# Mutating a nanobody against a DUF3303 protein

The target is a DUF3303 domain-containing protein from Chloroflexota.

Target sequence: MLFISKYKVNTEFMRDCVSRFVNQDPAAEFPEGLNLVGRWHAAGDTWGVIITETDNASLITEWAMKWSDVCEISTVPALDDEGIGPVAHAWVQTLN

Starting nanobody, numbered sequentially along the chain: EVQLVESGGGLVQAGGSLRLSCVASGIDIGRNEMAWYRQPPGNERDWVATIISSFPRYADSVKGRFTVSRDNAKNTLYLQMNSLEPEDTATYYCWDRRANIWGQGTLVTVSS

Backbone model:
Amino acid sequence: MLFISKYKVNTEFMRDCVSRFVNQDPAAEFPEGLNLVGRWHAAGDTWGVIITETDNASLITEWAMKWSDVCEISTVPALDDEGIGPVAHAWVQTLN
Amino acid sequence: EVQLVESGGGLVQAGGSLRLSCVASGIDIGRNEMAWYRQPPGNERDWVATIISSFPRYADSVKGRFTVSRDNAKNTLYLQMNSLEPEDTATYYCWDRRANIWGQGTLVTVSS
Repeated sequence: MLFISKYKVNTEFMRDCVSRFVNQDPAAEFPEGLNLVGRWHAAGDTWGVIITETDNASLITEWAMKWSDVCEISTVPALDDEGIGPVAHAWVQTLN
Repeated sequence: EVQLVESGGGLVQAGGSLRLSCVASGIDIGRNEMAWYRQPPGNERDWVATIISSFPRYADSVKGRFTVSRDNAKNTLYLQMNSLEPEDTATYYCWDRRANIWGQGTLVTVSS
């Protein structure tokens, strides 16, 4: 299952957050079973978007708690085009 | 199929140098985050160095002695290891974040 996480770094903790990100063990960044699909950092701001994949939502909480001292993370389930396509097609059929 | 294959390990005297290679196939390493790890005999795998695009980072134990680099034309990640110490004895692995895969490793033995 795919997830969209939006992170926002509090300006008060920016140095701590960026230092941790740059200096961490990269392979340990995510708990085992939580796979990084893509990550985008806003150019010129302190927020970004992270797409992950897992069968176990508790891994998202585990990951987010590691960063809760320096940033806010909001996560929702996500669908790509293959996931949303059948739902969208079925819905359009009800509009007739 | 995506594969990473390390090479260049061997036996070297303390103070010597080695250059490790990690050849990727099935992916273009491009600007991807890639890293070197090492596993000393009987111990856990430790982070050694990371490169994102052209920006390297190193564990404190190897700073100033090791250099990570890549050659996109050869689809290869390198680790230049200088001033080797017996404590550097380990199996060295490369890792690619995008594919989340590891190579099979190459053994480096540093004798005193």

All structures and binding outcomes here are computed predictions, not measurements.

## Variant 1: E33D

What does shortening the nanobody's Glu33, in CDR1, do?

Result: The variant ranks lower than the starting design, which remains the parent. Aspartate keeps the negative charge, but neither design is placed reliably on the target, so contacts cannot explain the difference.

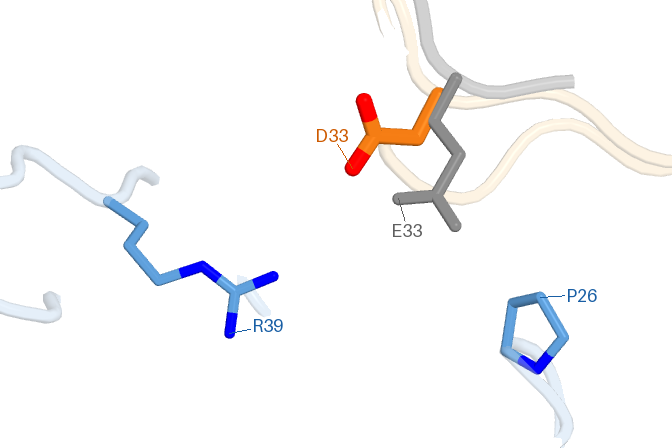
E33D, with the old side chain gray, the new one orange, and target residues Pro26 and Arg39 blue. Dashes in these pictures mark polar contacts in a single prediction; a bond that most other predictions lack is treated as absent in the text.

## Variant 2: W95V and R97N

How do two smaller side chains fare in CDR3?

Result: This is a predicted loss. An aromatic ring and a positive charge go together, and there is still no dependable pose to interpret.

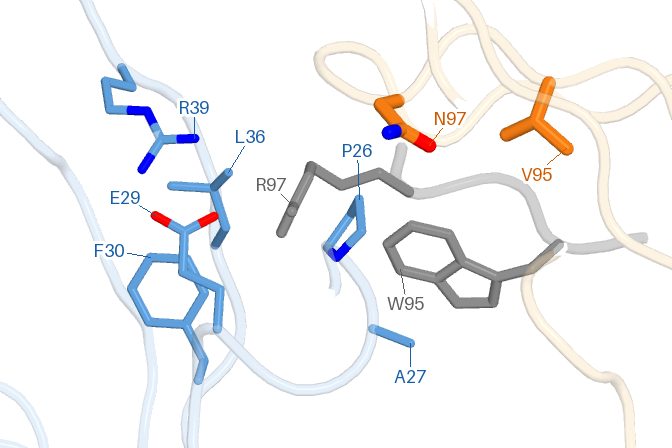
W95V and R97N, with target residues including Pro26, Ala27 and Glu29.

## Variant 3: R57K and R97K

Can lysine stand in for arginine in CDR2 and CDR3?

Result: The pair ranks lower. Both charges survive, but with the docking still uncertain, the cause is unclear.

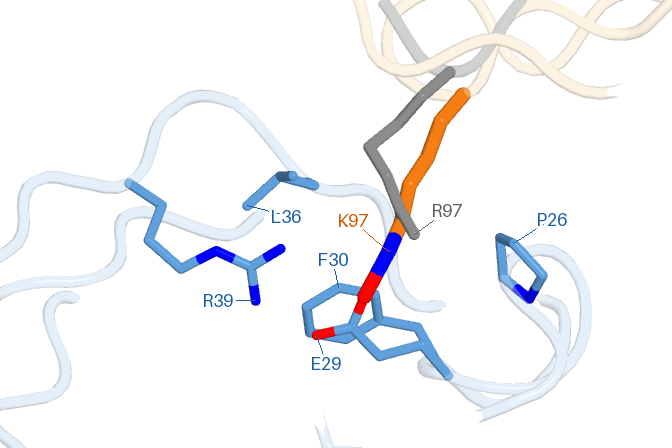
R97K beside target Pro26, Glu29, Phe30, Leu36 and Arg39.

## Variant 4: N32D and I52T

What about an acid in CDR1 and a smaller, more polar residue in CDR2?

Result: The modelled interface improves, and this becomes the parent. The nanobody now has a credible pose, yet neither Asp32 nor Thr52 consistently touches the target. The effect may be indirect, and neither mutation can be credited alone.

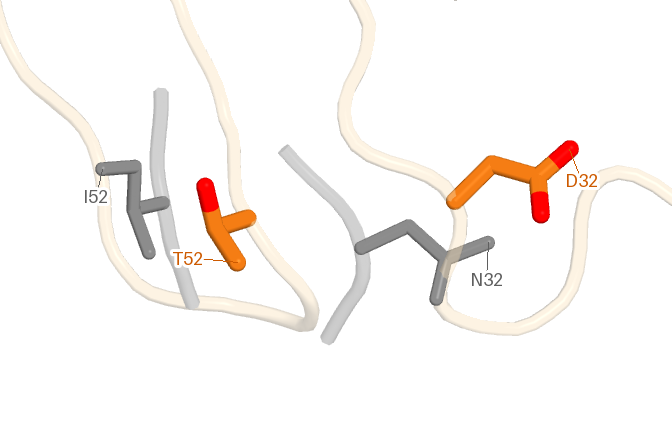
N32D and I52T, with no target residue close enough to draw.

## Variant 5: W95I and R97K

How does CDR3 respond to isoleucine and lysine?

Result: The variant ranks far lower. In the parent, Trp95 rests against target Pro26 and Ala27. The binder's Arg97 hydrogen-bonds to the target's Pro26 backbone, forms a salt bridge with its Glu29 and lies against its Phe30 and Leu36, despite the nearby positive charge of target Arg39. With both replaced, the pose becomes uncertain.

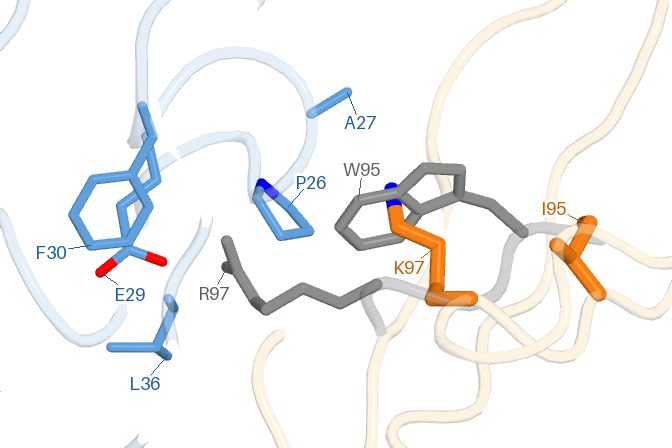
W95I and R97K near target Pro26, Ala27, Glu29, Phe30 and Leu36.

## Variant 6: E33V and R57K

What if CDR1 takes a valine and CDR2 a lysine?

Result: The predicted loss is large, and the docking is unsettled. Valine removes a possible repulsion between binder Glu33 and target Glu29. Lysine replaces Arg57, which touches target Val22 and hydrogen-bonds to the backbone of target Phe21 and Val22. Either mutation could be responsible.

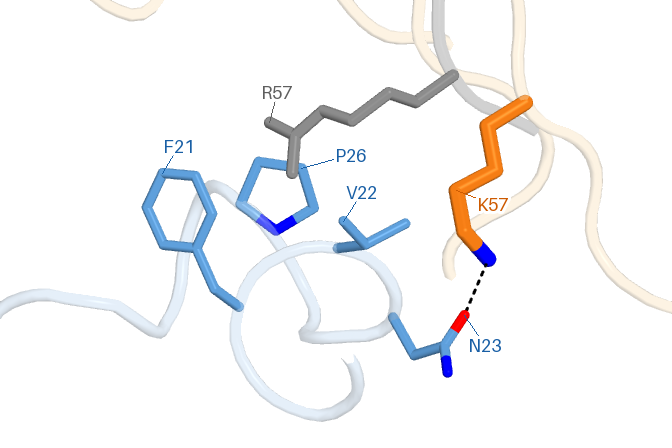
R57K with target Phe21, Val22, Asn23 and Pro26.

## Variant 7: R57Q and R97K

Does glutamine in CDR2 combine well with lysine in CDR3?

Result: The modelled interface deteriorates sharply, leaving no reliable pose. Both parent arginines hydrogen-bond to the target backbone, and their replacements may lack the reach or geometry to do so.

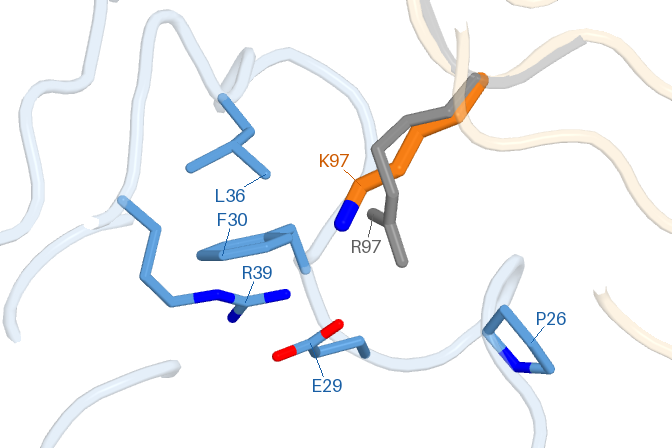
R97K laid onto the parent's pose, near target Pro26, Glu29 and Phe30.

## Variant 8: E33S and R97K

What happens when that CDR3 lysine comes with serine in CDR1?

Result: This design ranks far lower and has no clear placement. Removing the acid near target Glu29 is again insufficient for a gain. Lysine may imitate the flat guanidinium group of binder Arg97 poorly, though its effect is not isolated.

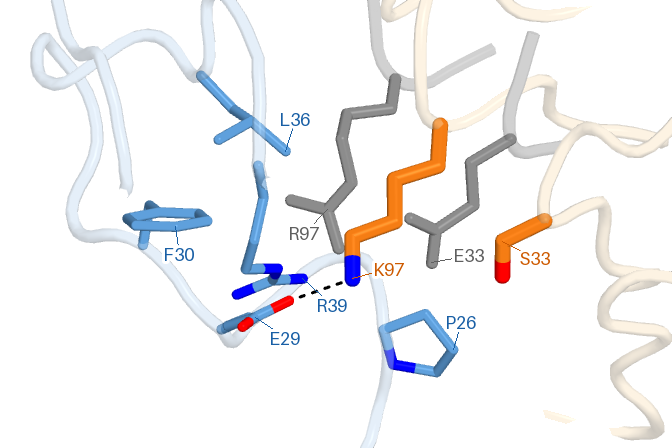
E33S and R97K, with target residues including Pro26, Glu29 and Arg39.

## Variant 9: R57M and W95I

Do aliphatic side chains suit these CDR2 and CDR3 sites?

Result: A large predicted loss follows, with no settled pose. Methionine cannot donate binder Arg57's hydrogen bonds to the target backbone, and isoleucine offers target Pro26 and Ala27 less surface than tryptophan. Both may contribute.

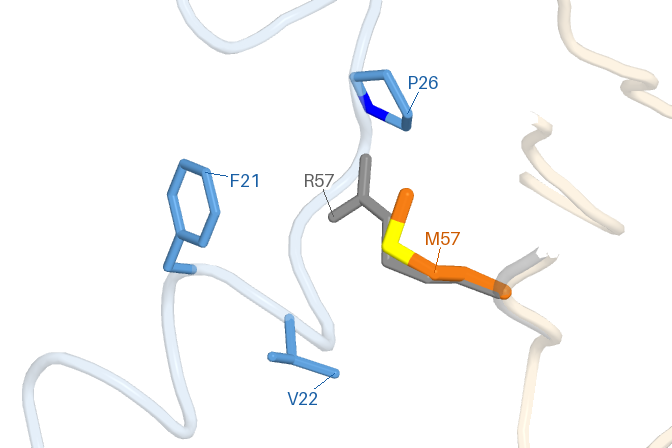
R57M laid onto the parent's pose, beside target Phe21, Val22 and Pro26.

## Variant 10: R57W and W95D

What if CDR2 gains a tryptophan while CDR3 trades one for aspartate?

Result: The variant ranks far lower, and its placement is doubtful. A small acid is probably a poor partner for nonpolar target Pro26 and Ala27, while the new ring may not reproduce arginine's bonds to target Phe21 and Val22.

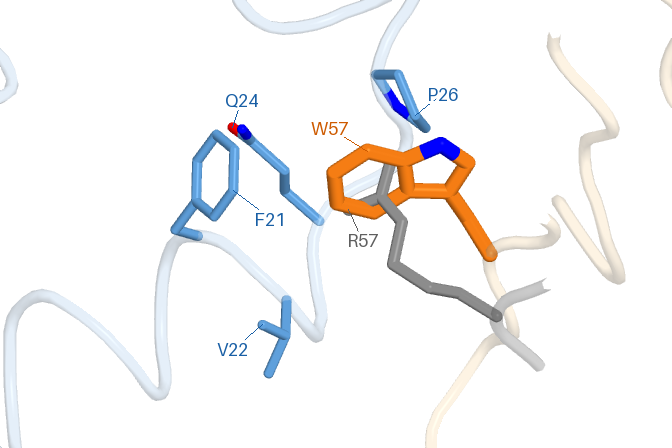
R57W near target Phe21, Val22, Gln24 and Pro26.

## Variant 11: W95M

Can methionine replace the CDR3 tryptophan?

Result: The modelled interface deteriorates badly. This mutation alone unsettles the pose. Methionine is hydrophobic too, which suggests that target Pro26 and Ala27 favor the broad, flat ring specifically. Proline often stacks against aromatic faces.

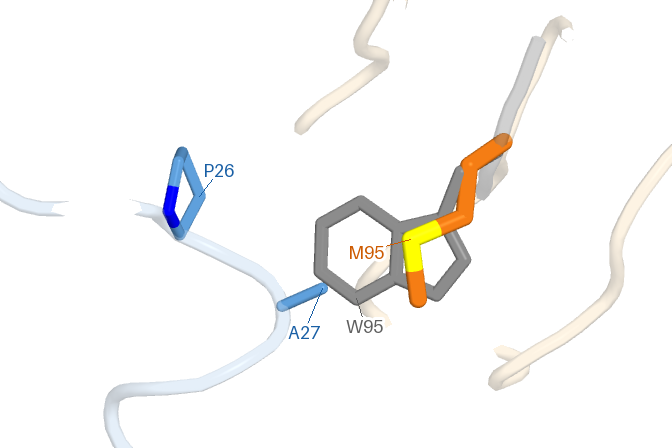
W95M laid onto the parent's pose, with target Pro26 and Ala27.

## Variant 12: E33Q and R97V

What comes of neutralizing a charge in both CDR1 and CDR3?

Result: It brings a large predicted loss and uncertain docking. Glutamine removes the negative charge near target Glu29, but valine can form neither arginine's salt bridge to that residue nor its hydrogen bond to target Pro26, a plausible cost.

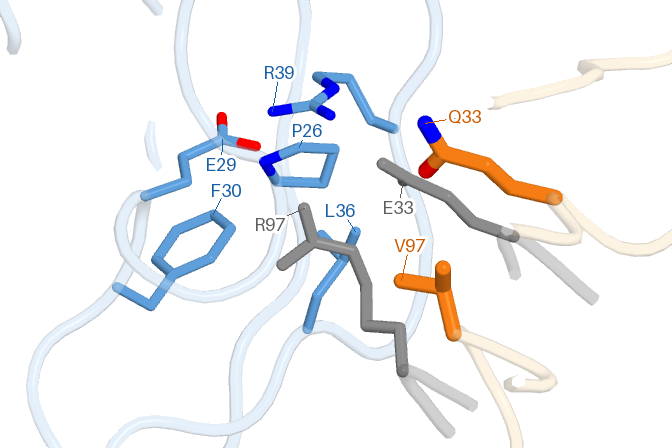
E33Q and R97V near target Pro26, Glu29, Phe30, Leu36 and Arg39.

## Variant 13: F55W

How does a larger aromatic ring fare in CDR2?

Result: The variant ranks far higher and becomes the parent. Phe55 makes no lasting target contact, whereas Trp55 lies against target Phe21 and Val22, probably because its larger ring reaches this hydrophobic patch. Binder Tyr37 and Arg97 also gain packing against target Pro26. Binder Arg57 loses its hydrogen bonds to the target backbone, so those appear dispensable here.

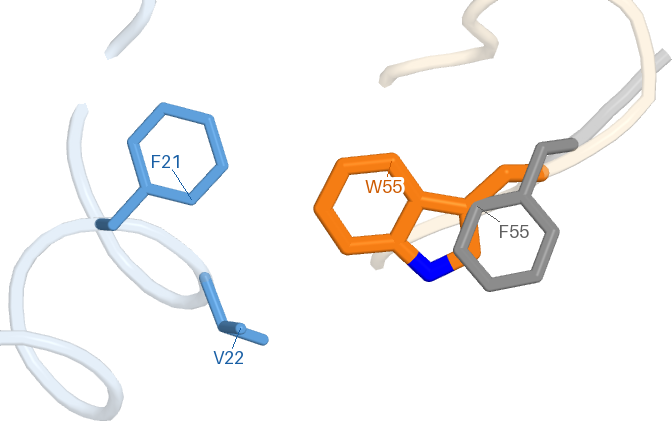
F55W beside target Phe21 and Val22.

## Variant 14: W55L and W95L

Can leucine serve in place of these CDR2 and CDR3 tryptophans?

Result: The predicted loss is large, and no dependable pose remains. Leucine is presumably too small to cover what the rings do: target Phe21 and Val22 for Trp55, and target Pro26 and Ala27 for Trp95.

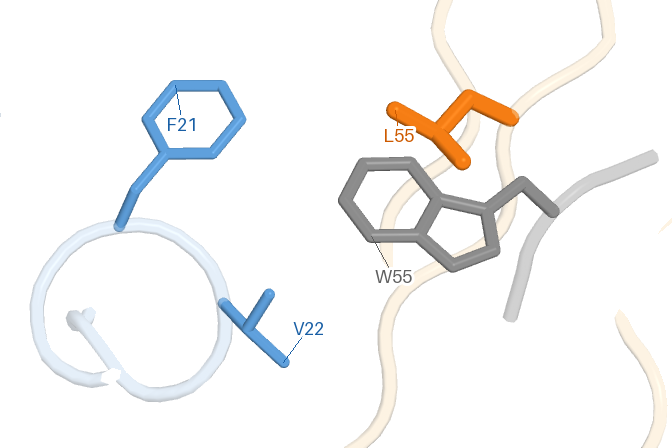
W55L with target Phe21 and Val22.

## Variant 15: R57D and R97L

What do aspartate in CDR2 and leucine in CDR3 do?

Result: The design ranks far lower, with its docking unresolved. Aspartate puts an acid where Arg57 touches target Val22. Leucine could suit target Phe30 and Leu36, but gives up Arg97's salt bridge and hydrogen bond.

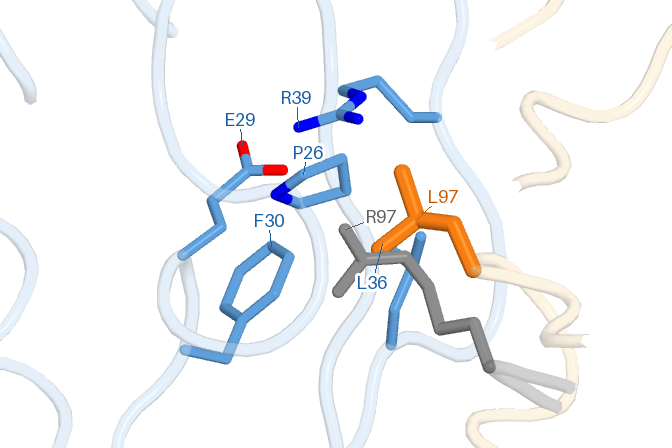
R97L among target Pro26, Glu29, Phe30, Leu36 and Arg39.

## Variant 16: P56T

What changes when the CDR2 proline becomes threonine?

Result: The modelled interface deteriorates sharply. Neither residue holds a target contact, but others shift. Binder Tyr37 and Trp47 lose their packing against target Pro26 and Asn23, respectively, and binder Glu33 leaves target Glu29. Binder Arg57 now touches target Asn23 and hydrogen-bonds to the backbone of target Val22 and Gln24. Proline's rigidity may hold the loop in a more favorable shape.

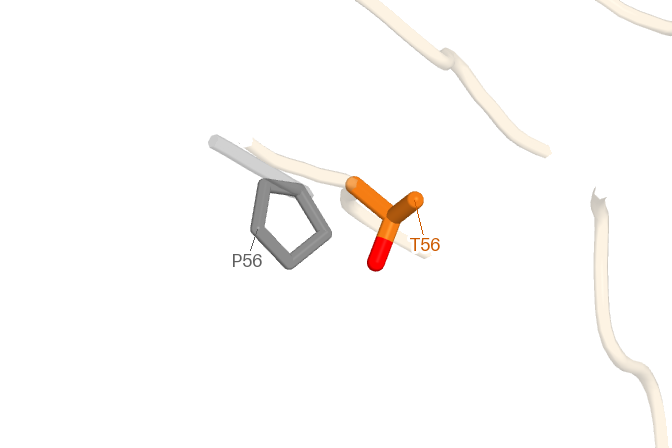
P56T, with no target residue near enough to show.

## Variant 17: E33M and W95H

How do methionine in CDR1 and histidine in CDR3 compare with the parent?

Result: They rank far lower, without a trustworthy pose. In this parent, Glu33 forms a salt bridge with target Arg39, which methionine cannot make. Histidine also offers target Pro26 and Ala27 a smaller, more polar ring.

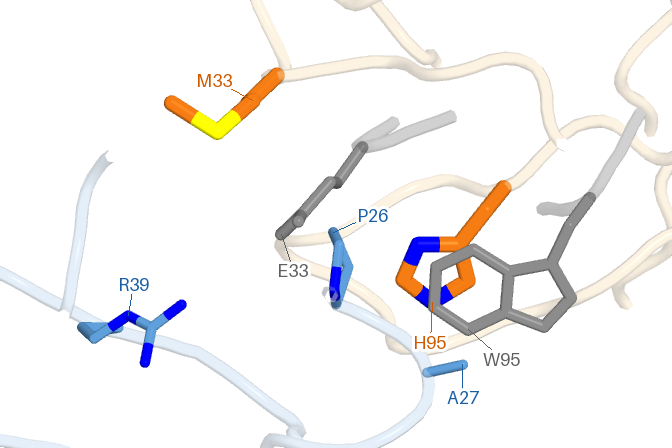
E33M and W95H near target Pro26, Ala27 and Arg39.

## Variant 18: E33K

What does reversing this CDR1 charge do?

Result: It gives a large predicted loss and an uncertain placement. Lysine might attract target Glu29, but it forfeits the salt bridge to target Arg39 and could repel it. Charge may not be everything, since E33D also ranks lower in the starting design.

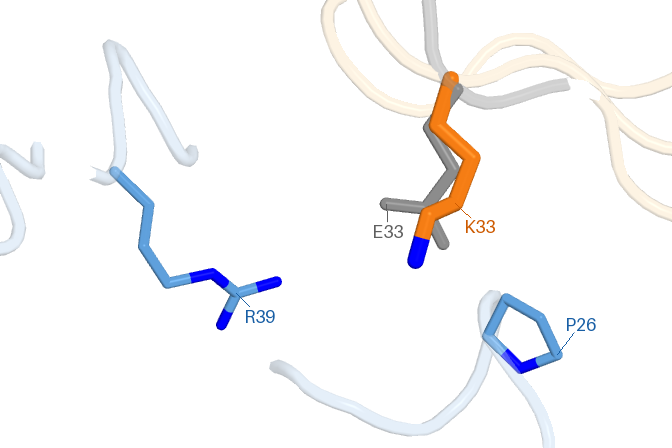
E33K beside target Pro26 and Arg39.

## Variant 19: S53G and R98K

What about glycine in CDR2 with lysine in CDR3?

Result: This is a predicted gain, and both mutations are kept. Neither position has a persistent target contact before or after, so contacts do not explain the result.

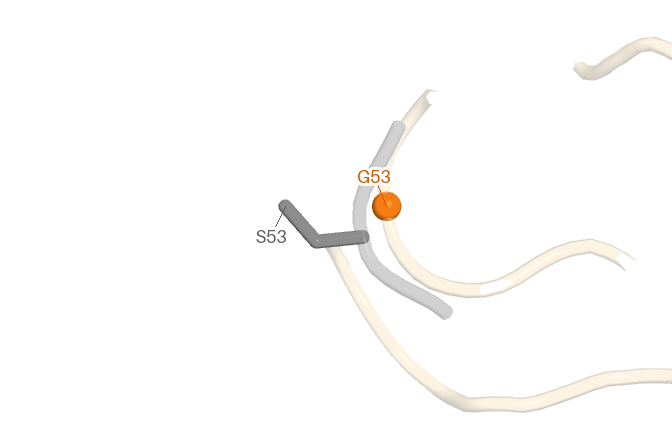
S53G, with no target residue close enough to draw.

## The design with N32D, I52T, S53G, F55W and R98K

Variant 19 is the best overall. It ranks far higher than the start, and its interface is predicted with confidence.

Final sequence: EVQLVESGGGLVQAGGSLRLSCVASGIDIGRDEMAWYRQPPGNERDWVATITGSWPRYADSVKGRFTVSRDNAKNTLYLQMNSLEPEDTATYYCWDRKANIWGQGTLVTVSS

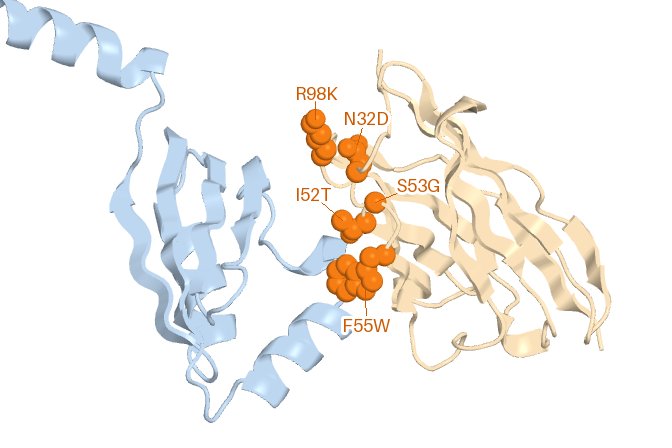
The whole final complex, with the target pale blue, the binder pale orange and side chains that differ from the start as orange spheres.

## What this target wants from a binder

The predictions favor aromatic side chains along the target's stretch from Phe21 to Ala27. Binder Trp55 covers target Phe21 and Val22, and binder Trp95 covers target Pro26 and Ala27. Single mutations support both choices. The binder's Thr50 and framework residues Tyr37, Trp47 and Trp102, none of them varied, complete the packing, with Tyr37 also hydrogen-bonding to target Asp25 and the Ala27 backbone.

At binder position 97, arginine appears to suit the mixed surface, combining packing, a backbone hydrogen bond and a salt bridge to target Glu29. Every variant replacing it or binder Arg57 ranks lower, although neither is mutated alone and Arg57 has no steady contact in the final model.

The predictions also favor keeping binder Pro56, probably for loop shape, and Glu33, even though its salt bridge is absent from the final model. They disfavor shrinking Trp95, reversing Glu33's charge, or assuming that a residue without target contacts is free to change.